The target is the bacterial protein Darcynin.

Target sequence: MSEPAPSQNITVFMLIKTTPAWLALPPKARFAFFDAHVRPLLAARPQVRLRYFDAEFYTARCTDVMMWETSDQSAYRAIVEELRETLFWDHYFQIVEIVPAVEDAYADHYDQDRIA

Starting minibinder sequence: SLQEEFEARLEERRQQLVARMREIVAGASRPELIERVAQRVVNRHVGRMREAGGDMEALEAIFAEGMRTLAEVEKQAEELKALEEERAEEAGQ

The two are predicted to dock like this:
């Protein structure tokens, strides 16, 4: 049959670091920026889930981790394309690293219980 | 020909997106920063217009979307400029 198999879930960890430009904003302006220019990108593609984590207490490498989860990689890429068209990307936040991963692929391959 | 008409319209719309970007950048307090962001918008929408493959209705819809997205870039540029002016006024007080 010609129906494609469902896409495998992917988790993407985007490590980001606040810049002096972001830190110079008062908190009200920081929240307003996310509400106006970031949140709508997520709302447009609800099949991509974002979890946002504070990391500054544990490492100097990054200040935040954005964990993206989806089975629709093209939707994830569309969000990133549009995010790169805002001041988020390379002005308010430095993109330190992007780490794609597949949850428990080893256990799934051998039909074994997942580690977690 | 119909392909020649499509390509002429594509070039016209591309030039309009570039002109709008240059207008936004010229008014910006941080022109190099805003140009980088606006250029990403122009590049993406021009690419999508080229992929429309002779479909004039699709071309016009993508152009309109590009113009709206450039307006969002302009809004961010204006927000940044206003914040910088507010801080400069407070420092001058």
């Amino acid at each position: 049959m010609s129906e494609p198999a469902p896409s495998q879930n992917i988790t993407v960890f985007m490590l980001i670091k606040t810049t002096p430009a972001w830190l110079a904003l008062p908190p009200k302006a920081r929240f307003a920026f996310f509400d106006a220019h970031v949140r709508p990108l997520l709302a447009a593609r609800p099949q991509v889930r974002l979890r946002y984590f504070d990391a500054e207490f544990y490492t100097a490498r990054c200040t935040d981790v954005m964990m993206w989860e989806t089975s629709d990689q093209s939707a994830y890429r569309a969000i990133v394309e549009e995010l790169r068209e805002t001041l988020f990307w390379d002005h308010y936040f430095q993109i330190v690293e992007i780490v794609p991963a597949v949850e428990d692929a080893y256990a799934d391959h051998y039909d074994q219980d997942r580690i977690a | 020909s119909l392909q020649e008409e499509f390509e002429a319209r594509l070039e016209e719309r591309r030039q309009q997106l570039v002109a709008r970007m240059r207008e936004i950048v010229a008014g910006a307090s941080r022109p190099e920063l805003i140009e980088r962001v606006a250029q990403r918008v122009v590049n993406r929408h021009v690419g999508r217009m080229r992929e429309a493959g002779g479909d004039m209705e699709a071309l016009e819809a993508i152009f309109a979307e590009g113009m709206r997205t450039l307006a969002e870039v302009e809004k961010q540029a204006e927000e940044l400029k206003a914040l910088e002016e507010e801080r400069a006024e407070e420092a001058g007080q």

All structures and effects on binding described here are computed predictions, not measurements.

## Mutant 1: L33T, E72R

Predicted binding to the target improves after L33T and E72R. On binder helix 2, L33 rests against target L87 and H91, whereas the smaller threonine reaches only H91. On helix 3, E72 grazes target H37, and arginine finds no lasting partner. Binder L83 gains contact with target A29, but these shifts do not clearly explain the gain. Both replacements enter the parent sequence, on which the next mutant is built.

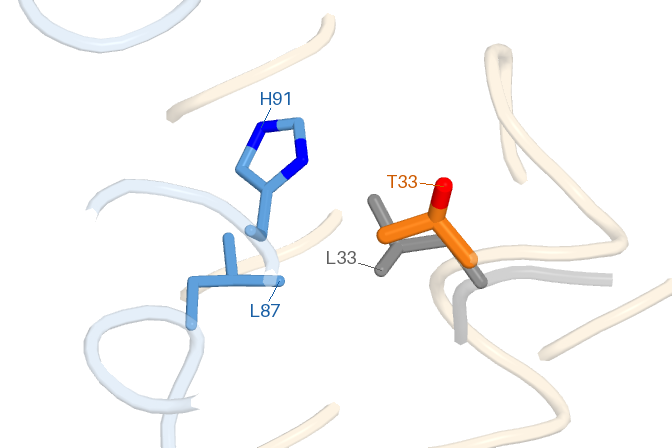
L33T beside target L87 and H91, with the old side chain gray, the new one orange and target residues blue. Each close-up shows one of several predicted models, with close polar atoms joined by dashes; the description keeps to bonds found in a majority of the models.

## Mutant 2: V37F, E79R, L83F, R87P

For V37F, E79R, L83F and R87P, predicted binding is much lower. In the parent sequence, V37 lies against target E85 and T86, and E79 hydrogen-bonds to target H37. The mutant cannot be placed reliably on the target. Bulky rings, a reversed charge or a helix-breaking proline could each be responsible.

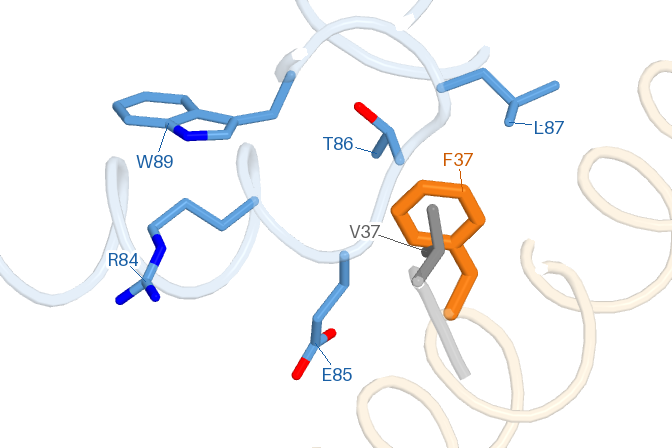
V37F near target E85, T86 and L87.

## Mutant 3: R44Y

The binder receives R44Y, and the computed outcome is a steep decline in binding. R44, on helix 2, leans on target E81 and forms a salt bridge with target E85. With tyrosine, no convincing complex emerges, suggesting that this acidic patch favors a positive charge.

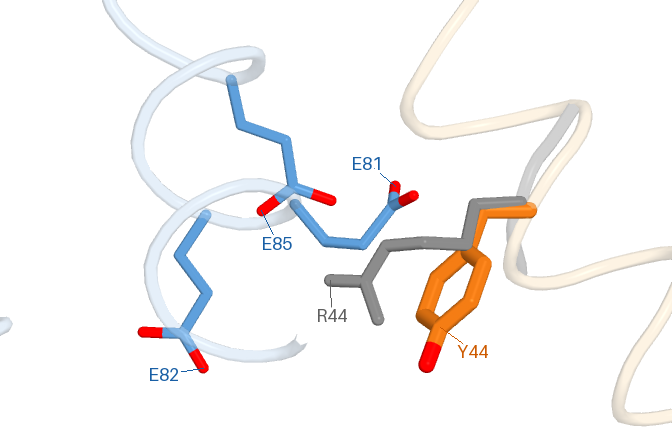
R44Y facing target E81, E82 and E85.

## Mutant 4: R44K, Q76F

For the R44K and Q76F mutant, binding is expected to deteriorate sharply. Binder Q76, on helix 3, nestles against target H37, T86 and L87 and hydrogen-bonds to the L87 backbone, a bond that a phenylalanine side chain cannot make. Lysine keeps the charge at 44 but has less reach. The binding arrangement becomes uncertain, and neither replacement can be blamed alone.

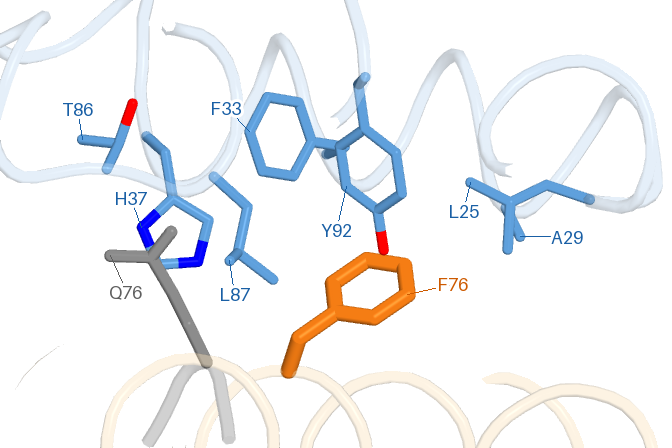
Q76F among target F33, H37, T86 and L87.

## Mutant 5: R68E

Modelled binding after R68E is essentially unchanged. Neither side chain at this helix 3 position keeps contact with the target, which may be why reversing the charge matters little. The parent sequence retains R68.

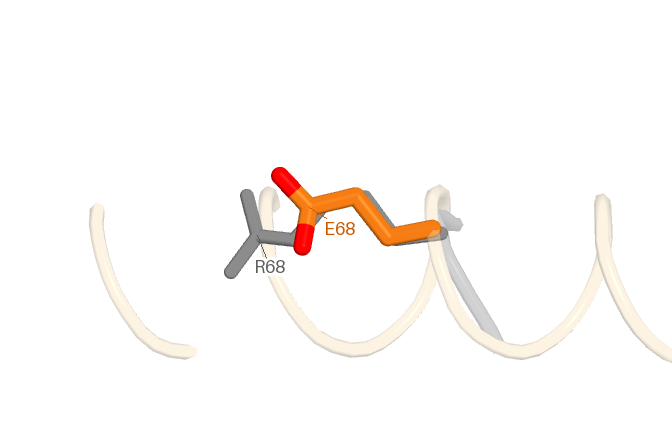
R68E, with no target residue close enough to draw.

## Mutant 6: R40H, V41L, E79Y, L80P

For R40H, V41L, E79Y and L80P, predicted binding is far lower. Binder R40 normally forms a salt bridge with target D90 and a hydrogen bond to the target's R84 backbone, while V41 and L80 cover target E85 and L87, respectively. The mutant has no dependable bound structure. Histidine is shorter than arginine and mostly neutral, and proline may distort helix 3.

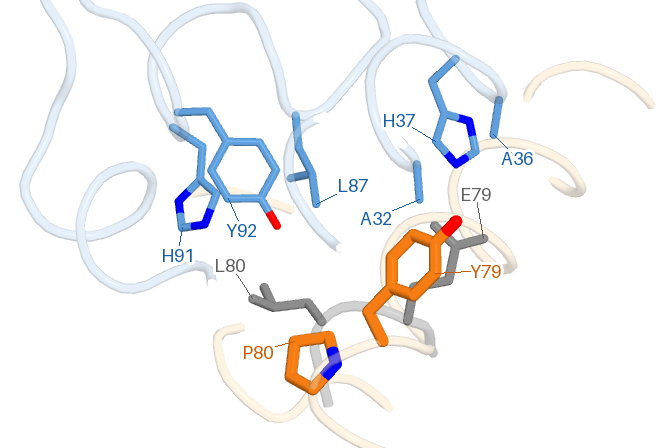
E79Y and L80P laid onto the parent's pose, near target H37, L87 and H91.

## Mutant 7: I34K, R40G, R44N, E79D

The replacements are I34K, R40G, R44N and E79D, and the predicted result is a large loss of binding. Removing both arginines eliminates the charges that pair with target D90 and E85, while aspartate shortens the side chain that reaches target H37. These losses plausibly contribute, although the complex is too uncertain to reveal new contacts.

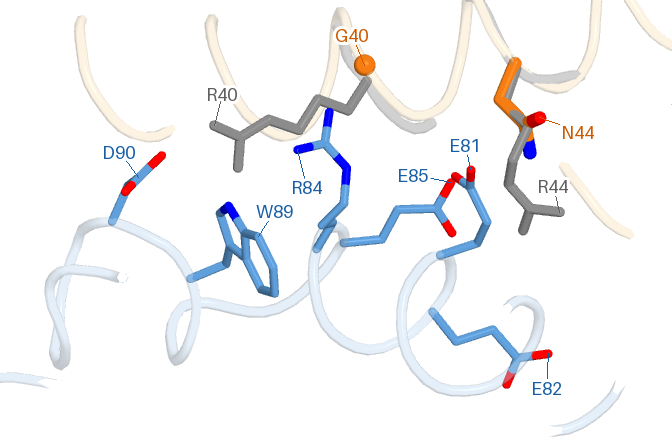
R40G and R44N laid onto the parent's pose, near target E81, R84, E85 and D90.

## Mutant 8: R40W, V41G

For the R40W and V41G mutant, computed binding stays about the same. Tryptophan gives up the salt bridge to target D90 but spreads over target E81, R84 and E85, hydrogen-bonding to the E81 backbone. Glycine only skims E85, and binder R36 now meets target D90. The ring's new contacts may offset the losses, perhaps using room left by glycine. The pair is not carried forward.

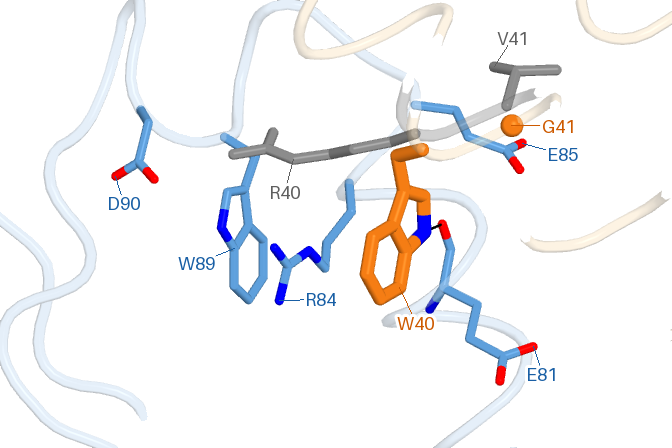
R40W and V41G beside target E81, R84, E85 and D90.

## Mutant 9: L83H

Predicted binding after L83H is improved. On helix 3, leucine touches target A29, whereas histidine sits against target L25 and hydrogen-bonds to the backbone of target A24. A ring that offers both packing and a polar bond seems to suit this site. Elsewhere, binder Q76 gains contact with target F33, though binder E65 approaches the like-charged target E82. H83 joins the parent sequence.

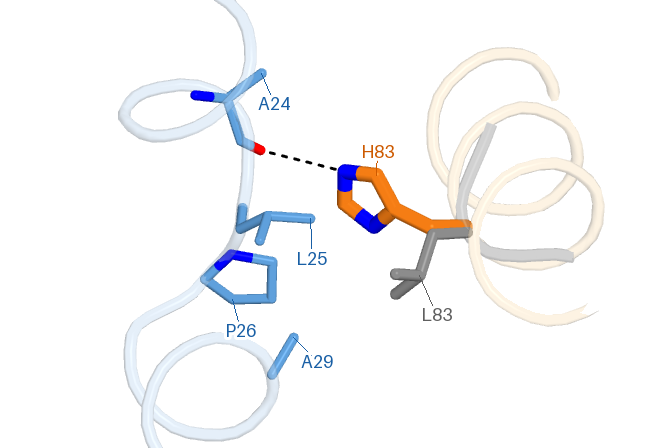
L83H near target A24, L25, P26 and A29.

## Mutant 10: R44H, H45R, K75H, Q76T

For R44H, H45R, K75H and Q76T, modelled binding is much lower. The salt bridge to target E85 passes from binder position 44 to 45, with H44 making a hydrogen bond instead. Helix 3 gets no such compensation: H75 loses target H37, and T76 retains only packing against target L87, without the backbone bond. That thinner contact may account for much of the drop.

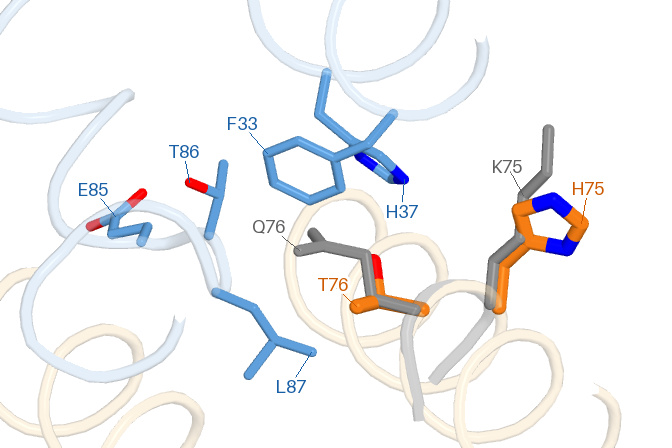
Q76T and K75H near target F33, H37, T86 and L87.

## Mutant 11: T33L

T33L restores the starting residue, and the computed outcome is no appreciable change in binding. Leucine regains target L87 while keeping target H91. This hints that threonine itself is not the source of the first mutant's gain. The parent sequence keeps T33.

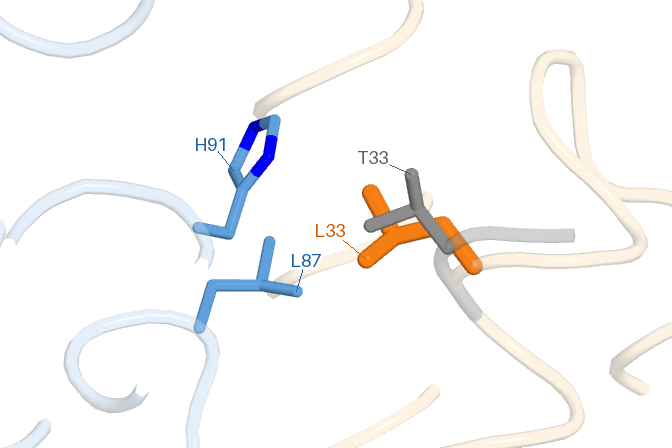
T33L beside target L87 and H91.

## Mutant 12: F6N

For the F6N mutant, binding is expected to hold steady. Position 6, on binder helix 1, has no persistent target contact with either side chain. Binder I34 settles against target L87 without evident benefit, and the parent sequence stays as it is.

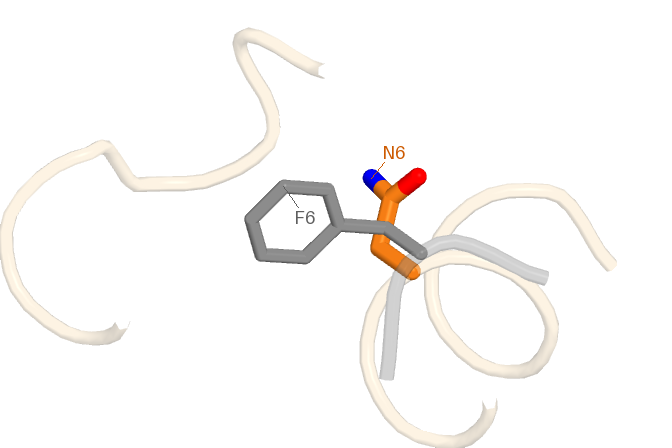
F6N, with no target residue within drawing range.

## Mutant 13: Q76H

Predicted binding after Q76H is greatly reduced. Histidine still touches target F33, H37, T86 and L87, but its hydrogen bond goes to H37 instead of the L87 backbone. Because the same neighbors remain, the backbone bond appears to be an important part of what glutamine contributes.

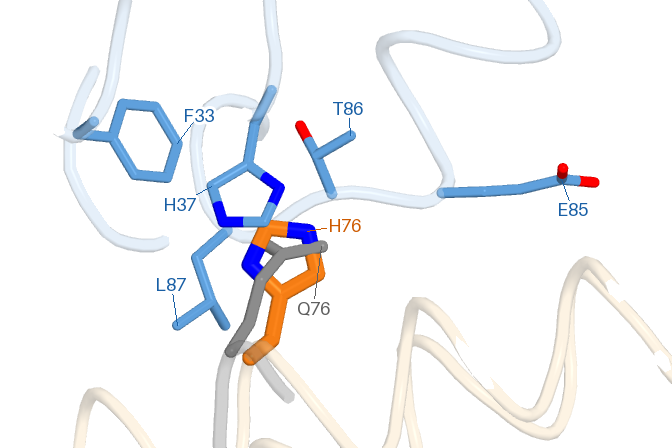
Q76H among target F33, H37, T86 and L87.

## Mutant 14: R36F, E79Q, L80M, H83R

For R36F, E79Q, L80M and H83R, computed binding is far lower. F36, like arginine before it, only brushes target D90. Q79 preserves the hydrogen bond to target H37, and M80 adds contact with target H91. R83, however, abandons target A24 and L25 for P26. Losing histidine's backbone bond is a plausible cause, though the four effects cannot be separated.

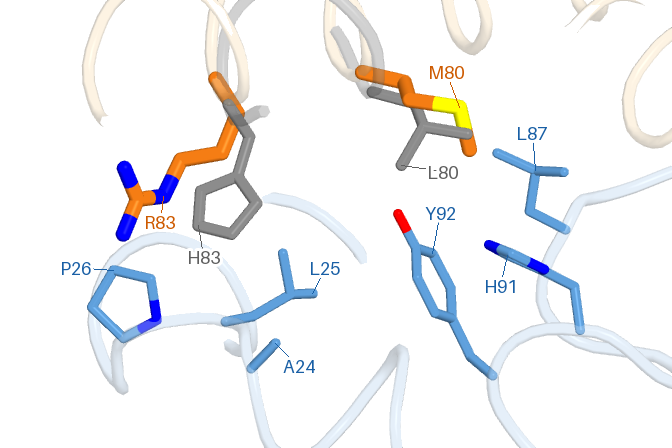
H83R and L80M near target A24, L25, P26, L87 and H91.

## Mutant 15: V41M, R44M

Two methionines enter as V41M and R44M, and the predicted outcome is a severe decline in binding. Both original residues contact target E85, and the mutant finds no well-defined position on the target. As with tyrosine, a neutral side chain at 44 cannot supply the salt bridge, which may explain the loss.

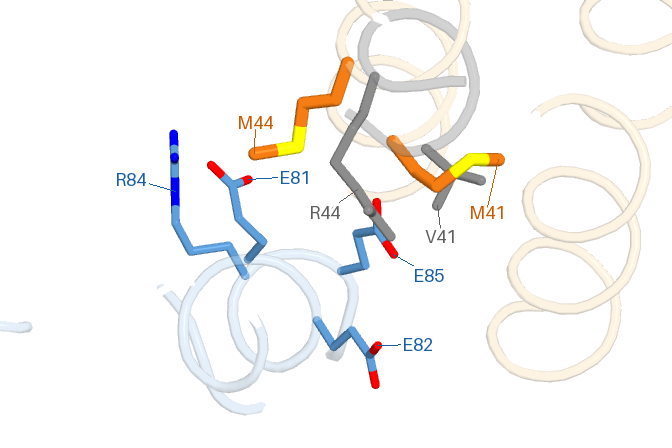
R44M and V41M facing target E81, E82, R84 and E85.

## Mutant 16: V41N

For the V41N mutant, modelled binding deteriorates sharply. Asparagine keeps valine's contact with target E85 and even adds a hydrogen bond to it, so the contacts do not explain the result. Possibly, stripping water from the amide costs more than the new bond repays.

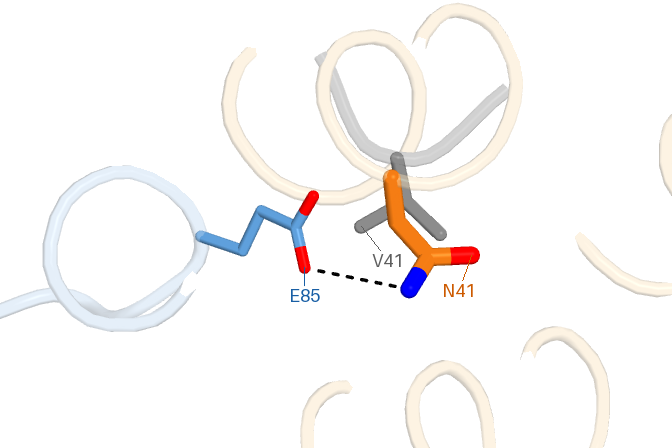
V41N beside target E85.

## Mutant 17: F6N, T33L, K75E, E86A

Predicted binding after F6N, T33L, K75E and E86A is improved. L33 extends beyond target H91 to L87 and D90. Binder R36 gains a salt bridge to target D90, V37 also reaches D90, and L80 meets target H91. E75 lies against target H37 as lysine does, while N6 and A86 have no stable target partners.

F6N and T33L each make little difference alone, so the gain presumably involves K75E, E86A or the combination. All four enter the parent sequence.

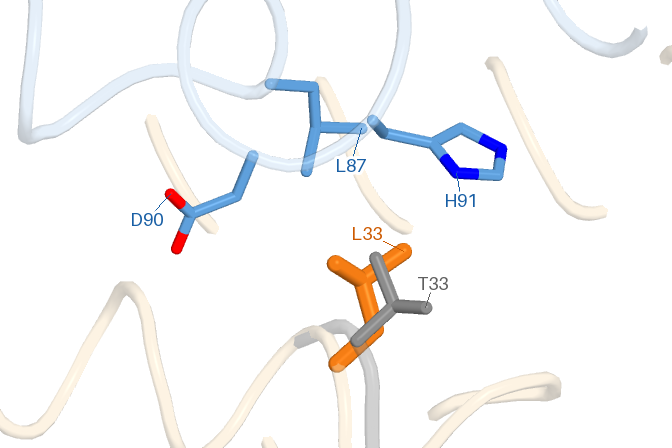
T33L beside target L87, D90 and H91.

## Mutant 18: R30M, V37I, R40L, R44K

For R30M, V37I, R40L and R44K, expected binding is much lower. Leucine cannot reproduce R40's polar bonds to target R84 and D90, and lysine may not bridge both target E81 and E85 as R44 now does. With no trustworthy model of the complex, these explanations remain tentative.

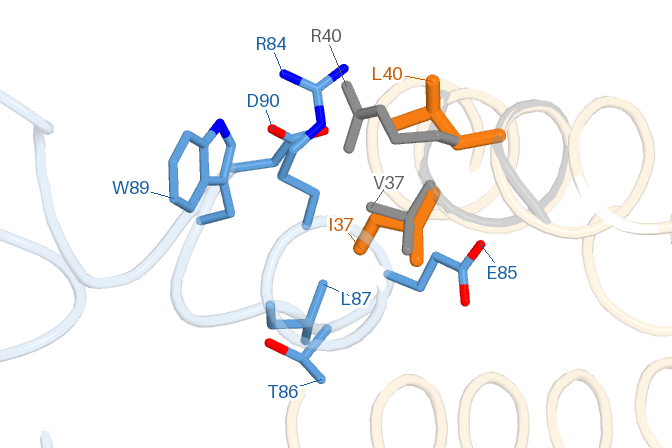
V37I and R40L laid onto the parent's pose, near target R84, E85, T86 and D90.

## Mutant 19: Q76T

Q76T is made alone, and the computed outcome is a large decline in binding. The shorter threonine still touches target L87 but loses the backbone bond and the contacts with target F33, H37 and T86. Binder R36 also loses its salt bridge to target D90. Together with Q76H, this suggests that both glutamine's reach and its amide matter.

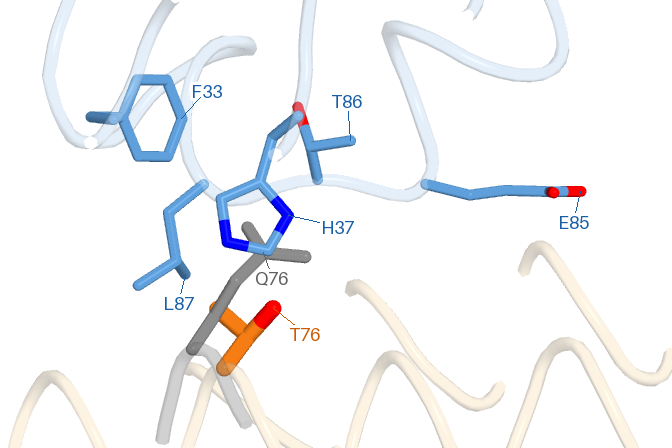
Q76T near target F33, H37, T86 and L87.

## What the predictions favor

The best design is mutant 17, predicted to bind far better than the start. It carries F6N, E72R, K75E, L83H and E86A, with leucine restored at 33.

Final sequence: SLQEENEARLEERRQQLVARMREIVAGASRPELIERVAQRVVNRHVGRMREAGGDMEALEAIFAEGMRTLARVEEQAEELKAHEEARAEEAGQ

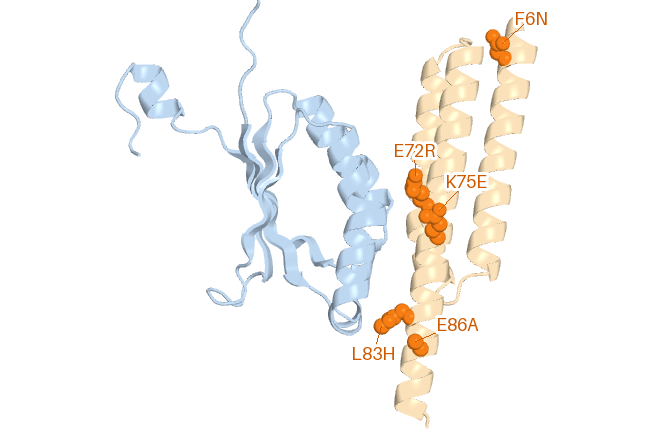
The final complex, with the target pale blue, the binder pale orange and side chains that differ from the start as orange spheres.

On binder helix 2, the predictions favor arginines facing the target's acidic residues: R44 for E81 and E85, and R36 and R40 for D90. Nonpolar L33, V37 and V41 supply packing along the target stretch from E85 to H91. There is some latitude, since threonine is tolerated at 33, as is tryptophan at 40 when paired with glycine at 41.

On helix 3, they favor side chains that both pack and hydrogen-bond to the target backbone: glutamine at 76 for target L87, and histidine at 83 for target A24. Between them, binder E79 bonds to target H37, and L80 covers target L87 and H91.

The predictions argue against replacing Q76, removing the charge at 44 or putting asparagine at 41. Prolines in helix 3 also look risky, although they appear only alongside other replacements.